The target was an AsnC family protein from Jannaschia, possibly a single domain of it, and the binder was a nanobody (VHH), numbered here sequentially along its chain.

Target sequence: MNCVFVQIRCKPATAYKVAEAIALREIHSELYSTSGEYDLLVKLYIPKDKDVGLYINDNLLDIEGIERTLTTLTFRTF

Starting nanobody: QVQLAESGGGLVQAGGSLRLSCAASGRTSGFYPNGWFRQAPGKERDFVAGIMSVDGETYYADSVKGRFTITRDNYKNTLYLQMDSLKPEDTAVYYCKGYEWDRSDGKIRDVWGQGTLVTVSS

Backbone model:
Amino acid sequence: MNCVFVQIRCKPATAYKVAEAIALREIHSELYSTSGEYDLLVKLYIPKDKDVGLYINDNLLDIEGIERTLTTLTFRTF
Amino acid sequence: QVQLAESGGGLVQAGGSLRLSCAASGRTSGFYPNGWFRQAPGKERDFVAGIMSVDGETYYADSVKGRFTITRDNYKNTLYLQMDSLKPEDTAVYYCKGYEWDRSDGKIRDVWGQGTLVTVSS
Repeated sequence: MNCVFVQIRCKPATAYKVAEAIALREIHSELYSTSGEYDLLVKLYIPKDKDVGLYINDNLLDIEGIERTLTTLTFRTF
Repeated sequence: QVQLAESGGGLVQAGGSLRLSCAASGRTSGFYPNGWFRQAPGKERDFVAGIMSVDGETYYADSVKGRFTITRDNYKNTLYLQMDSLKPEDTAVYYCKGYEWDRSDGKIRDVWGQGTLVTVSS
């Protein structure tokens, strides 16, 4: 499994709806509300045989209310 | 702390019906049970049905669409699953799930019930 973080910027007044949709889909290991340019932070574990971009597109990006995302790949844990 | 408790499971013949309930207890302010999942022996837990607290929109797995109906009583903070036209392949432990928002660290945490067994005999 590859560990990936996704920051999500939501359209105005949609962050709770987007967060609830993510929670219902059960694709996250952790989910946070955040301050700043982005509204949510999602920690995911992605199967190593899957393309990270396609996996996120297929499992996350069709949720209504998402305006923009920033994906951070990880290489190792300390 | 919120706890979820499922009830209404049991043994039923194929073609029959059951209604599951999921009650929230404890510190329930701002908490909403919103989904049903099931786990058959030796299989992963699968999504069954969900209802969005924001707008009441419902979602169903293809395998149960048209047979199962999810509802929520906002006054009782109770989630229901009406299961009609039951089939042997619906045999599983059924779990309800909700989420809570921990404002102290911003984390949105899943809360799971302990499950209720549904057995559908042929």

The site on the target comprised a helical face (Tyr16, Lys17, Ala19, Glu20, Ala21, Ala23, Leu24), loop residues Glu26 and His28, and strand residues Glu30 to Ser33 and Leu40. The nanobody's CDR2 lay against the helix, CDR3 extended to the strand, and framework aromatics met target Leu24 and Glu26. All structures and binding effects were computed and would require confirmation by experiment. In each round, replacements were made in the template, meaning the best design up to that point, and the variant was compared with it.

Round 1 tested M52L in CDR2, with no predicted gain or loss, and the template was unchanged. Met52 had rested against target Lys17, Glu20 and Ala21, and the shorter leucine kept Lys17 and Glu20. Elsewhere, binder Val54 reached target Tyr16 and binder Glu57 formed a salt bridge with Lys17. Either nonpolar side chain appeared adequate here.

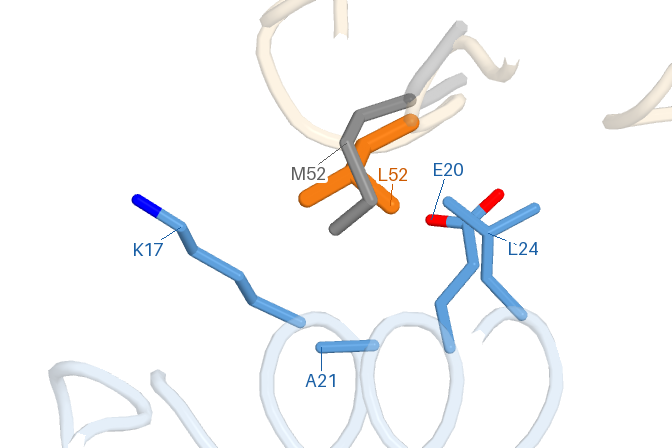
M52L near target Lys17, Glu20, Ala21 and Leu24, with the old side chain gray, the new one orange and target residues blue. These views use one predicted model apiece and draw its polar contacts as dashes; the discussion ignores those that don't recur across predictions.

For G106D in CDR3, in round 2, the computed verdict was an impaired binder, and it was set aside. Gly106 had formed a backbone hydrogen bond with target Ser33, whereas the variant could not be placed reliably. This pairing may depend on the small size or conformational freedom of glycine.

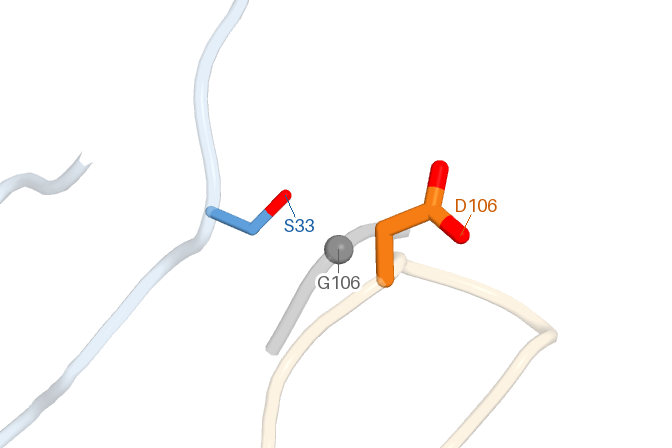
G106D, overlaid on the template's pose, beside target Ser33.

Given N34L in CDR1, in round 3, binding was expected to improve, and the variant became the template. Asn34 had only grazed target Glu20 and Leu24, while leucine packed against both. Binder Phe37 also gained Leu24, and at target Lys17 a salt bridge from Glu57 appeared as packing by Met52 and Val54 was lost. A nonpolar group probably suited Leu24 and the aliphatic stem of Glu20 better than an amide did.

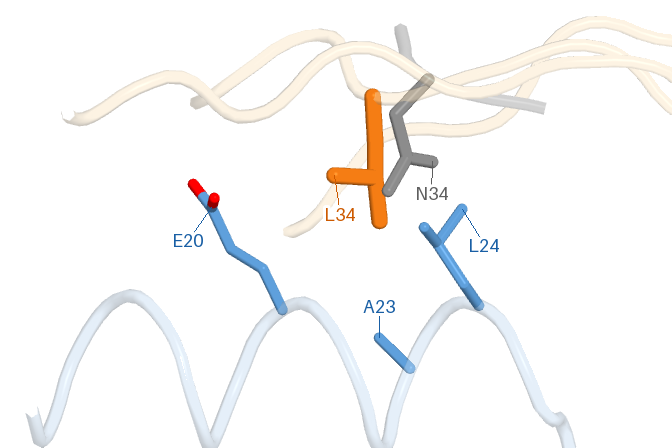
N34L with target Glu20, Ala23 and Leu24.

Round 4 compared the template with its CDR3 variant I108L. The better predicted binder was the variant, which was adopted. Leucine retained the packing and backbone hydrogen bond that isoleucine made with target Leu31 and added Ala23, while binder Trp101 gained target Tyr32. Branching one carbon farther from the backbone apparently let the side chain bridge strand and helix.

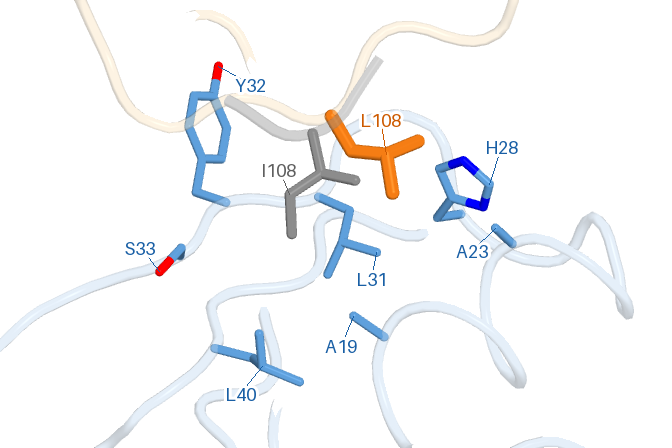
I108L among target residues including Ala19, Ala23, His28 and Leu31.

In round 5, M52L+D105S probably bound more strongly according to the model, and both replacements were carried forward. Met52 had by then lain against target Glu20, Ala21 and Leu24. Leu52 instead met Lys17 and Glu20, and binder Val54 gained a backbone hydrogen bond to Glu20. CDR3 position 105 merely brushed target Tyr32 as either residue. M52L had been neutral on an earlier template, but D105S was never tested alone, so the gain could not be assigned.

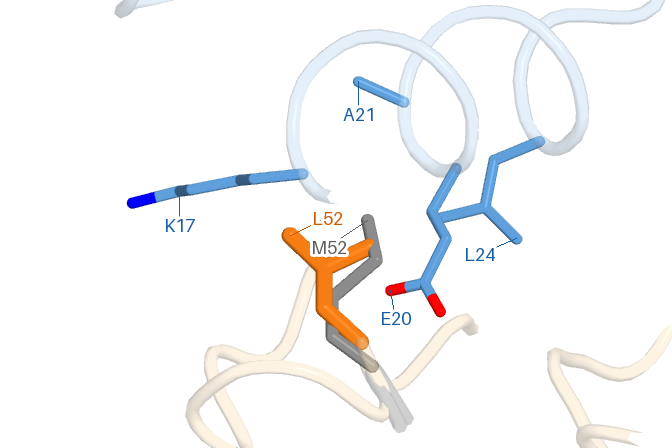
M52L with target Lys17, Glu20, Ala21 and Leu24.

Round 6 introduced S53K+K97L, which was flagged as sharply down in predicted affinity and discarded. Ser53 in CDR2 had hydrogen bonded to target Glu20 through both backbone and side chain. Lys97 in CDR3 had supplied a salt bridge to target Glu26 and a hydrogen bond to the Ala23 backbone, neither possible for a leucine side chain. No dependable pose emerged, and either replacement could have been responsible.

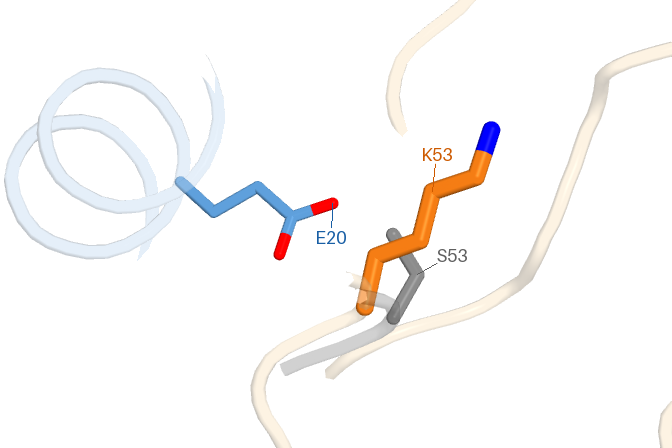
S53K, overlaid on the template's pose, near target Glu20.

The G35F+L52Q variant of round 7 was predicted to bind far worse and was dropped. Gly35 in CDR1 had made no stable target contact, and Leu52 had covered target Lys17 and Glu20. The variant's placement was uncertain. A phenyl ring might have crowded the nanobody's own structure, or glutamine might have been too polar, but the two were not separated.

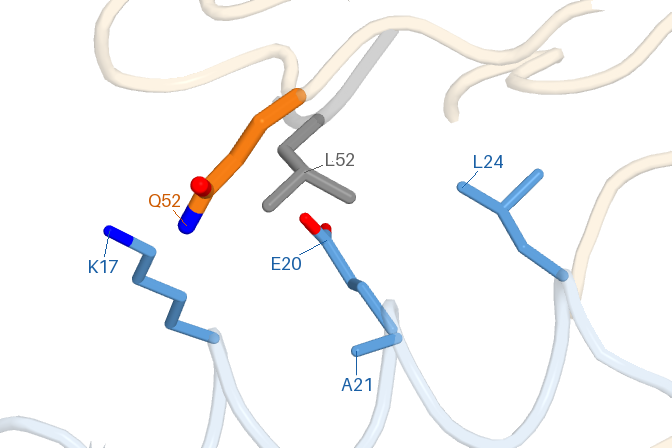
L52Q, overlaid on the template's pose, with target Lys17, Glu20, Ala21 and Leu24.

For Y32G+P33I in CDR1, in round 8, the computed verdict was an improved binder, and it became the template. Binder Tyr32 had only skimmed target Glu20, and neither Pro33 nor the new residues held a steady contact. The Val54 hydrogen bond to Glu20 was lost. Contacts did not explain the gain, although together the replacements may have repositioned the loop leading into Leu34.

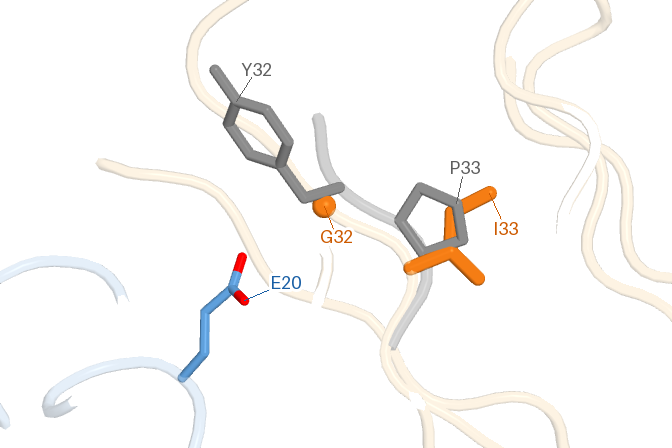
Y32G+P33I near target Glu20.

Given E100W in CDR3, in round 9, binding was expected to be greatly diminished, and the template was retained. Neither glutamate nor tryptophan engaged the target consistently, so the cause was unclear. The bulky ring may have disturbed the loop between binder Tyr99 and Trp101, both of which did contact the target.

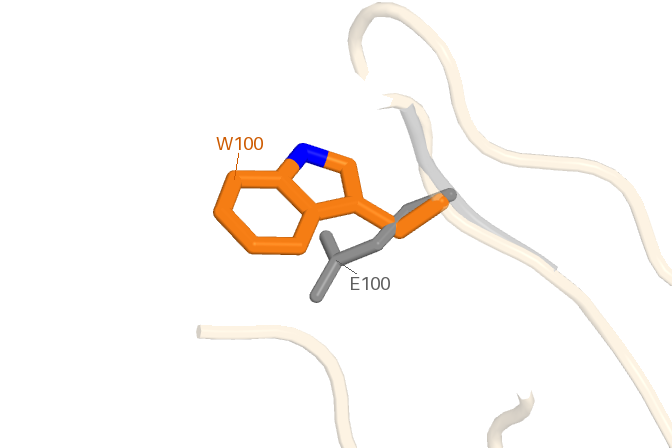
E100W, with no target residue close enough to be drawn.

Round 10 set the template against the double reversion L34N+L52M, and the better predicted binder was the template. Leu34 had spanned target Glu20, Ala23 and Leu24, whereas asparagine kept only Glu20. Methionine at 52 added Ala21, but binder Lys97 lost its salt bridge to Glu26. Rounds 1 and 3 suggested position 34 as the likelier cause.

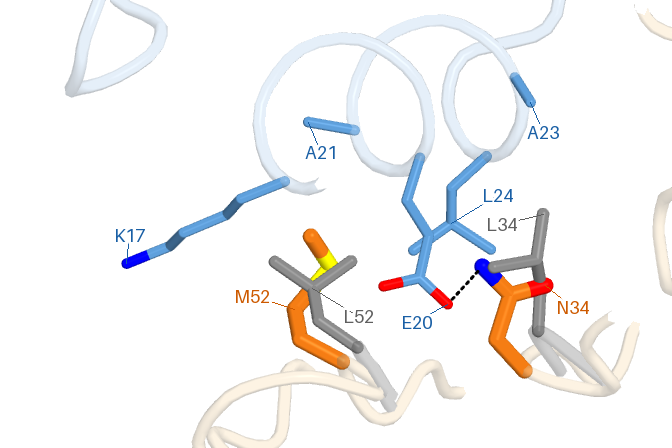
L34N+L52M with target Lys17, Glu20, Ala21, Ala23 and Leu24.

In round 11, the CDR3 variant R103D probably bound more strongly, by the model's estimate, and was adopted. Arg103 had hydrogen bonded to target Tyr16 in the starting design but no longer held any steady contact, nor did aspartate. The interface offered no direct explanation, though charge or loop conformation may have contributed.

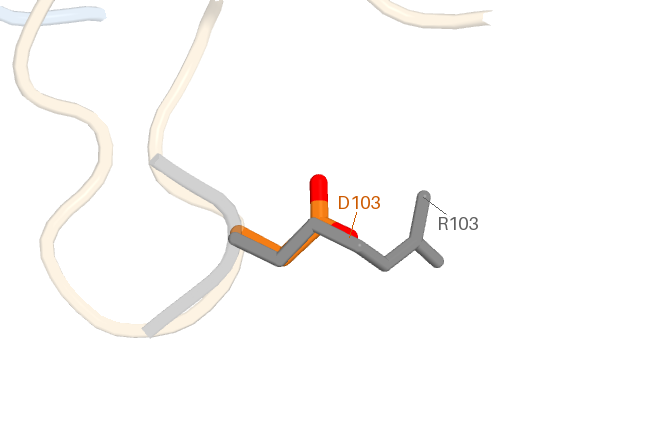
R103D, with no target residue within drawing range.

Round 12 introduced K97R, which was flagged as down in predicted affinity and not kept. Arginine preserved both the hydrogen bond to the target's Ala23 backbone and the salt bridge to Glu26. The contacts thus left the loss unexplained, but the broader guanidinium group may have fitted less well than lysine's compact amine.

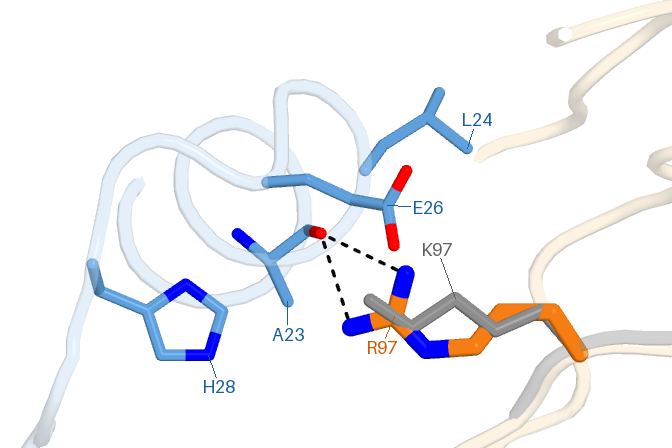
K97R with target Ala23, Leu24, Glu26 and His28.

The L108F variant of round 13 was predicted to bind far worse and was dropped. Phenylalanine maintained leucine's contacts with target Ala23 and Leu31, including the backbone hydrogen bond, and also reached Ala19. The rigid ring was presumably too large for the space between helix and strand, despite touching more of it.

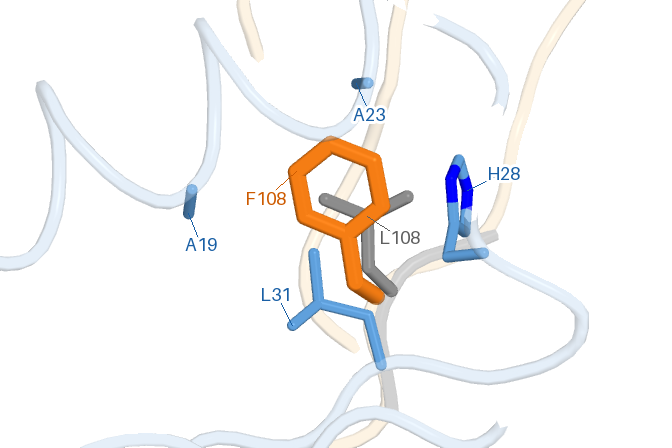
L108F with target Ala19, Ala23, His28 and Leu31.

For D55P in CDR2, in round 14, the computed verdict was a roughly equivalent binder, and the template stood. Proline gave up the salt bridge from Asp55 to target Lys17, leaving only a glancing contact. Binder Val54 also lost Lys17, while Leu52 gained Ala21. The ion pair seemed to contribute little, or its loss was offset.

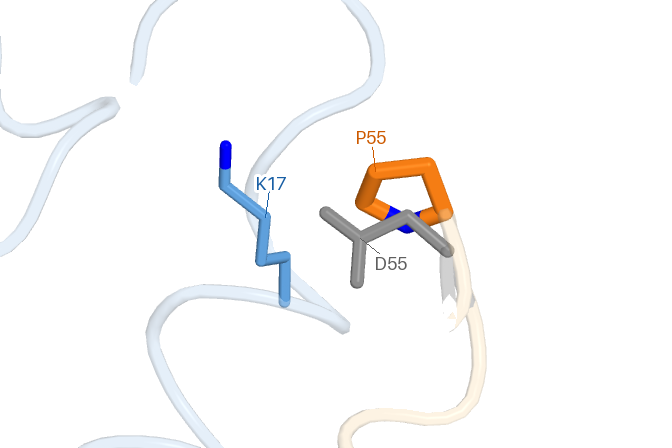
D55P beside target Lys17.

Given L34Y in round 15, binding was expected to be much diminished, and the variant was rejected. Tyrosine covered target Glu20, Ala23 and Leu24 as leucine had and added a hydrogen bond to the Ala23 backbone. However, binder Leu108 lost its contact with Ala23, suggesting that the larger ring intruded on this neighbor.

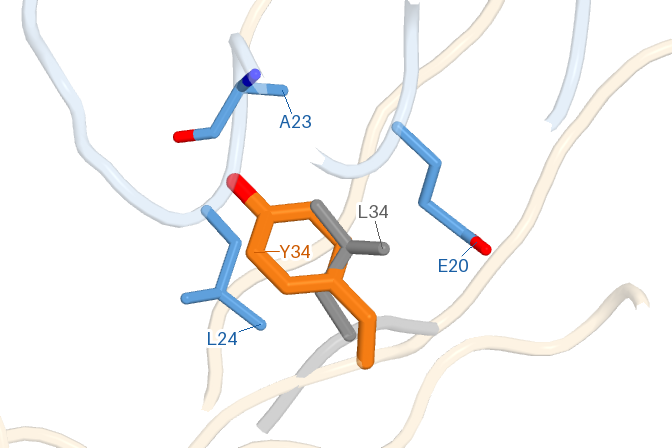
L34Y with target Glu20, Ala23 and Leu24.

Round 16 compared the template with L108V, and the template was by far the better predicted binder. Valine kept the packing and backbone hydrogen bond with target Leu31 but fell short of Ala23, as isoleucine had. Together with the phenylalanine result, this pointed to a narrow preference for leucine's length and shape.

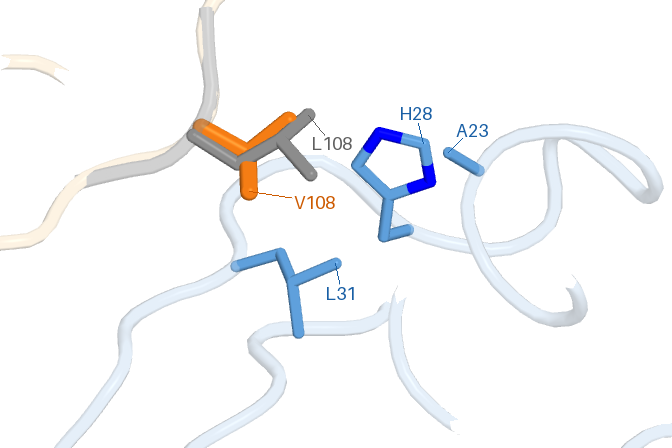
L108V with target Ala23, His28 and Leu31.

The best design overall was the round 11 variant, carrying Y32G+P33I+N34L+M52L+R103D+D105S+I108L. It was predicted to bind far better than the starting nanobody, with a confidently modelled interface.

Final nanobody: QVQLAESGGGLVQAGGSLRLSCAASGRTSGFGILGWFRQAPGKERDFVAGILSVDGETYYADSVKGRFTITRDNYKNTLYLQMDSLKPEDTAVYYCKGYEWDDSSGKLRDVWGQGTLVTVSS

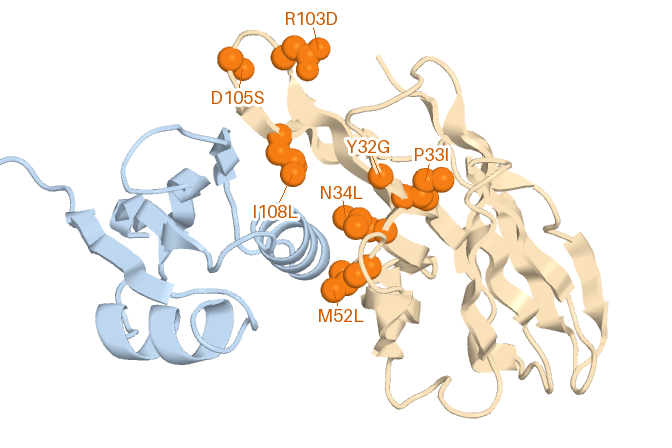
The final complex, with the target pale blue, the binder pale orange and side chains differing from the start shown as orange spheres.

For this target, the predictions favored medium-sized aliphatic side chains around its Ala23. Binder Leu34 covered Glu20, Ala23 and Leu24, and Leu108 bridged Ala23 and Leu31, while position 52 accepted leucine or methionine. They also favored keeping Gly106, whose backbone, like that of Leu108, paired with the target strand, and Lys97, which engaged Glu26 and the Ala23 backbone. Binder Ser53 and Tyr99 hydrogen bonded to Glu20, Trp101 lay across Tyr16, Ala19, Tyr32 and Ser33, and framework Phe37, Arg45, Phe47 and Trp112 met Leu24 or Glu26, although none of these was tested singly.

The predictions disfavored tyrosine or asparagine at binder position 34, phenylalanine or β-branched residues at 108, arginine at 97, aspartate at 106 and tryptophan at 100, as well as the pairs S53K+K97L and G35F+L52Q. The Asp55 salt bridge appeared dispensable, whereas Asp103 and the Gly32–Ile33 pair were favored without steady target contact. Overall, the predictions favored a close fit in size and shape over additional contacts made by larger side chains.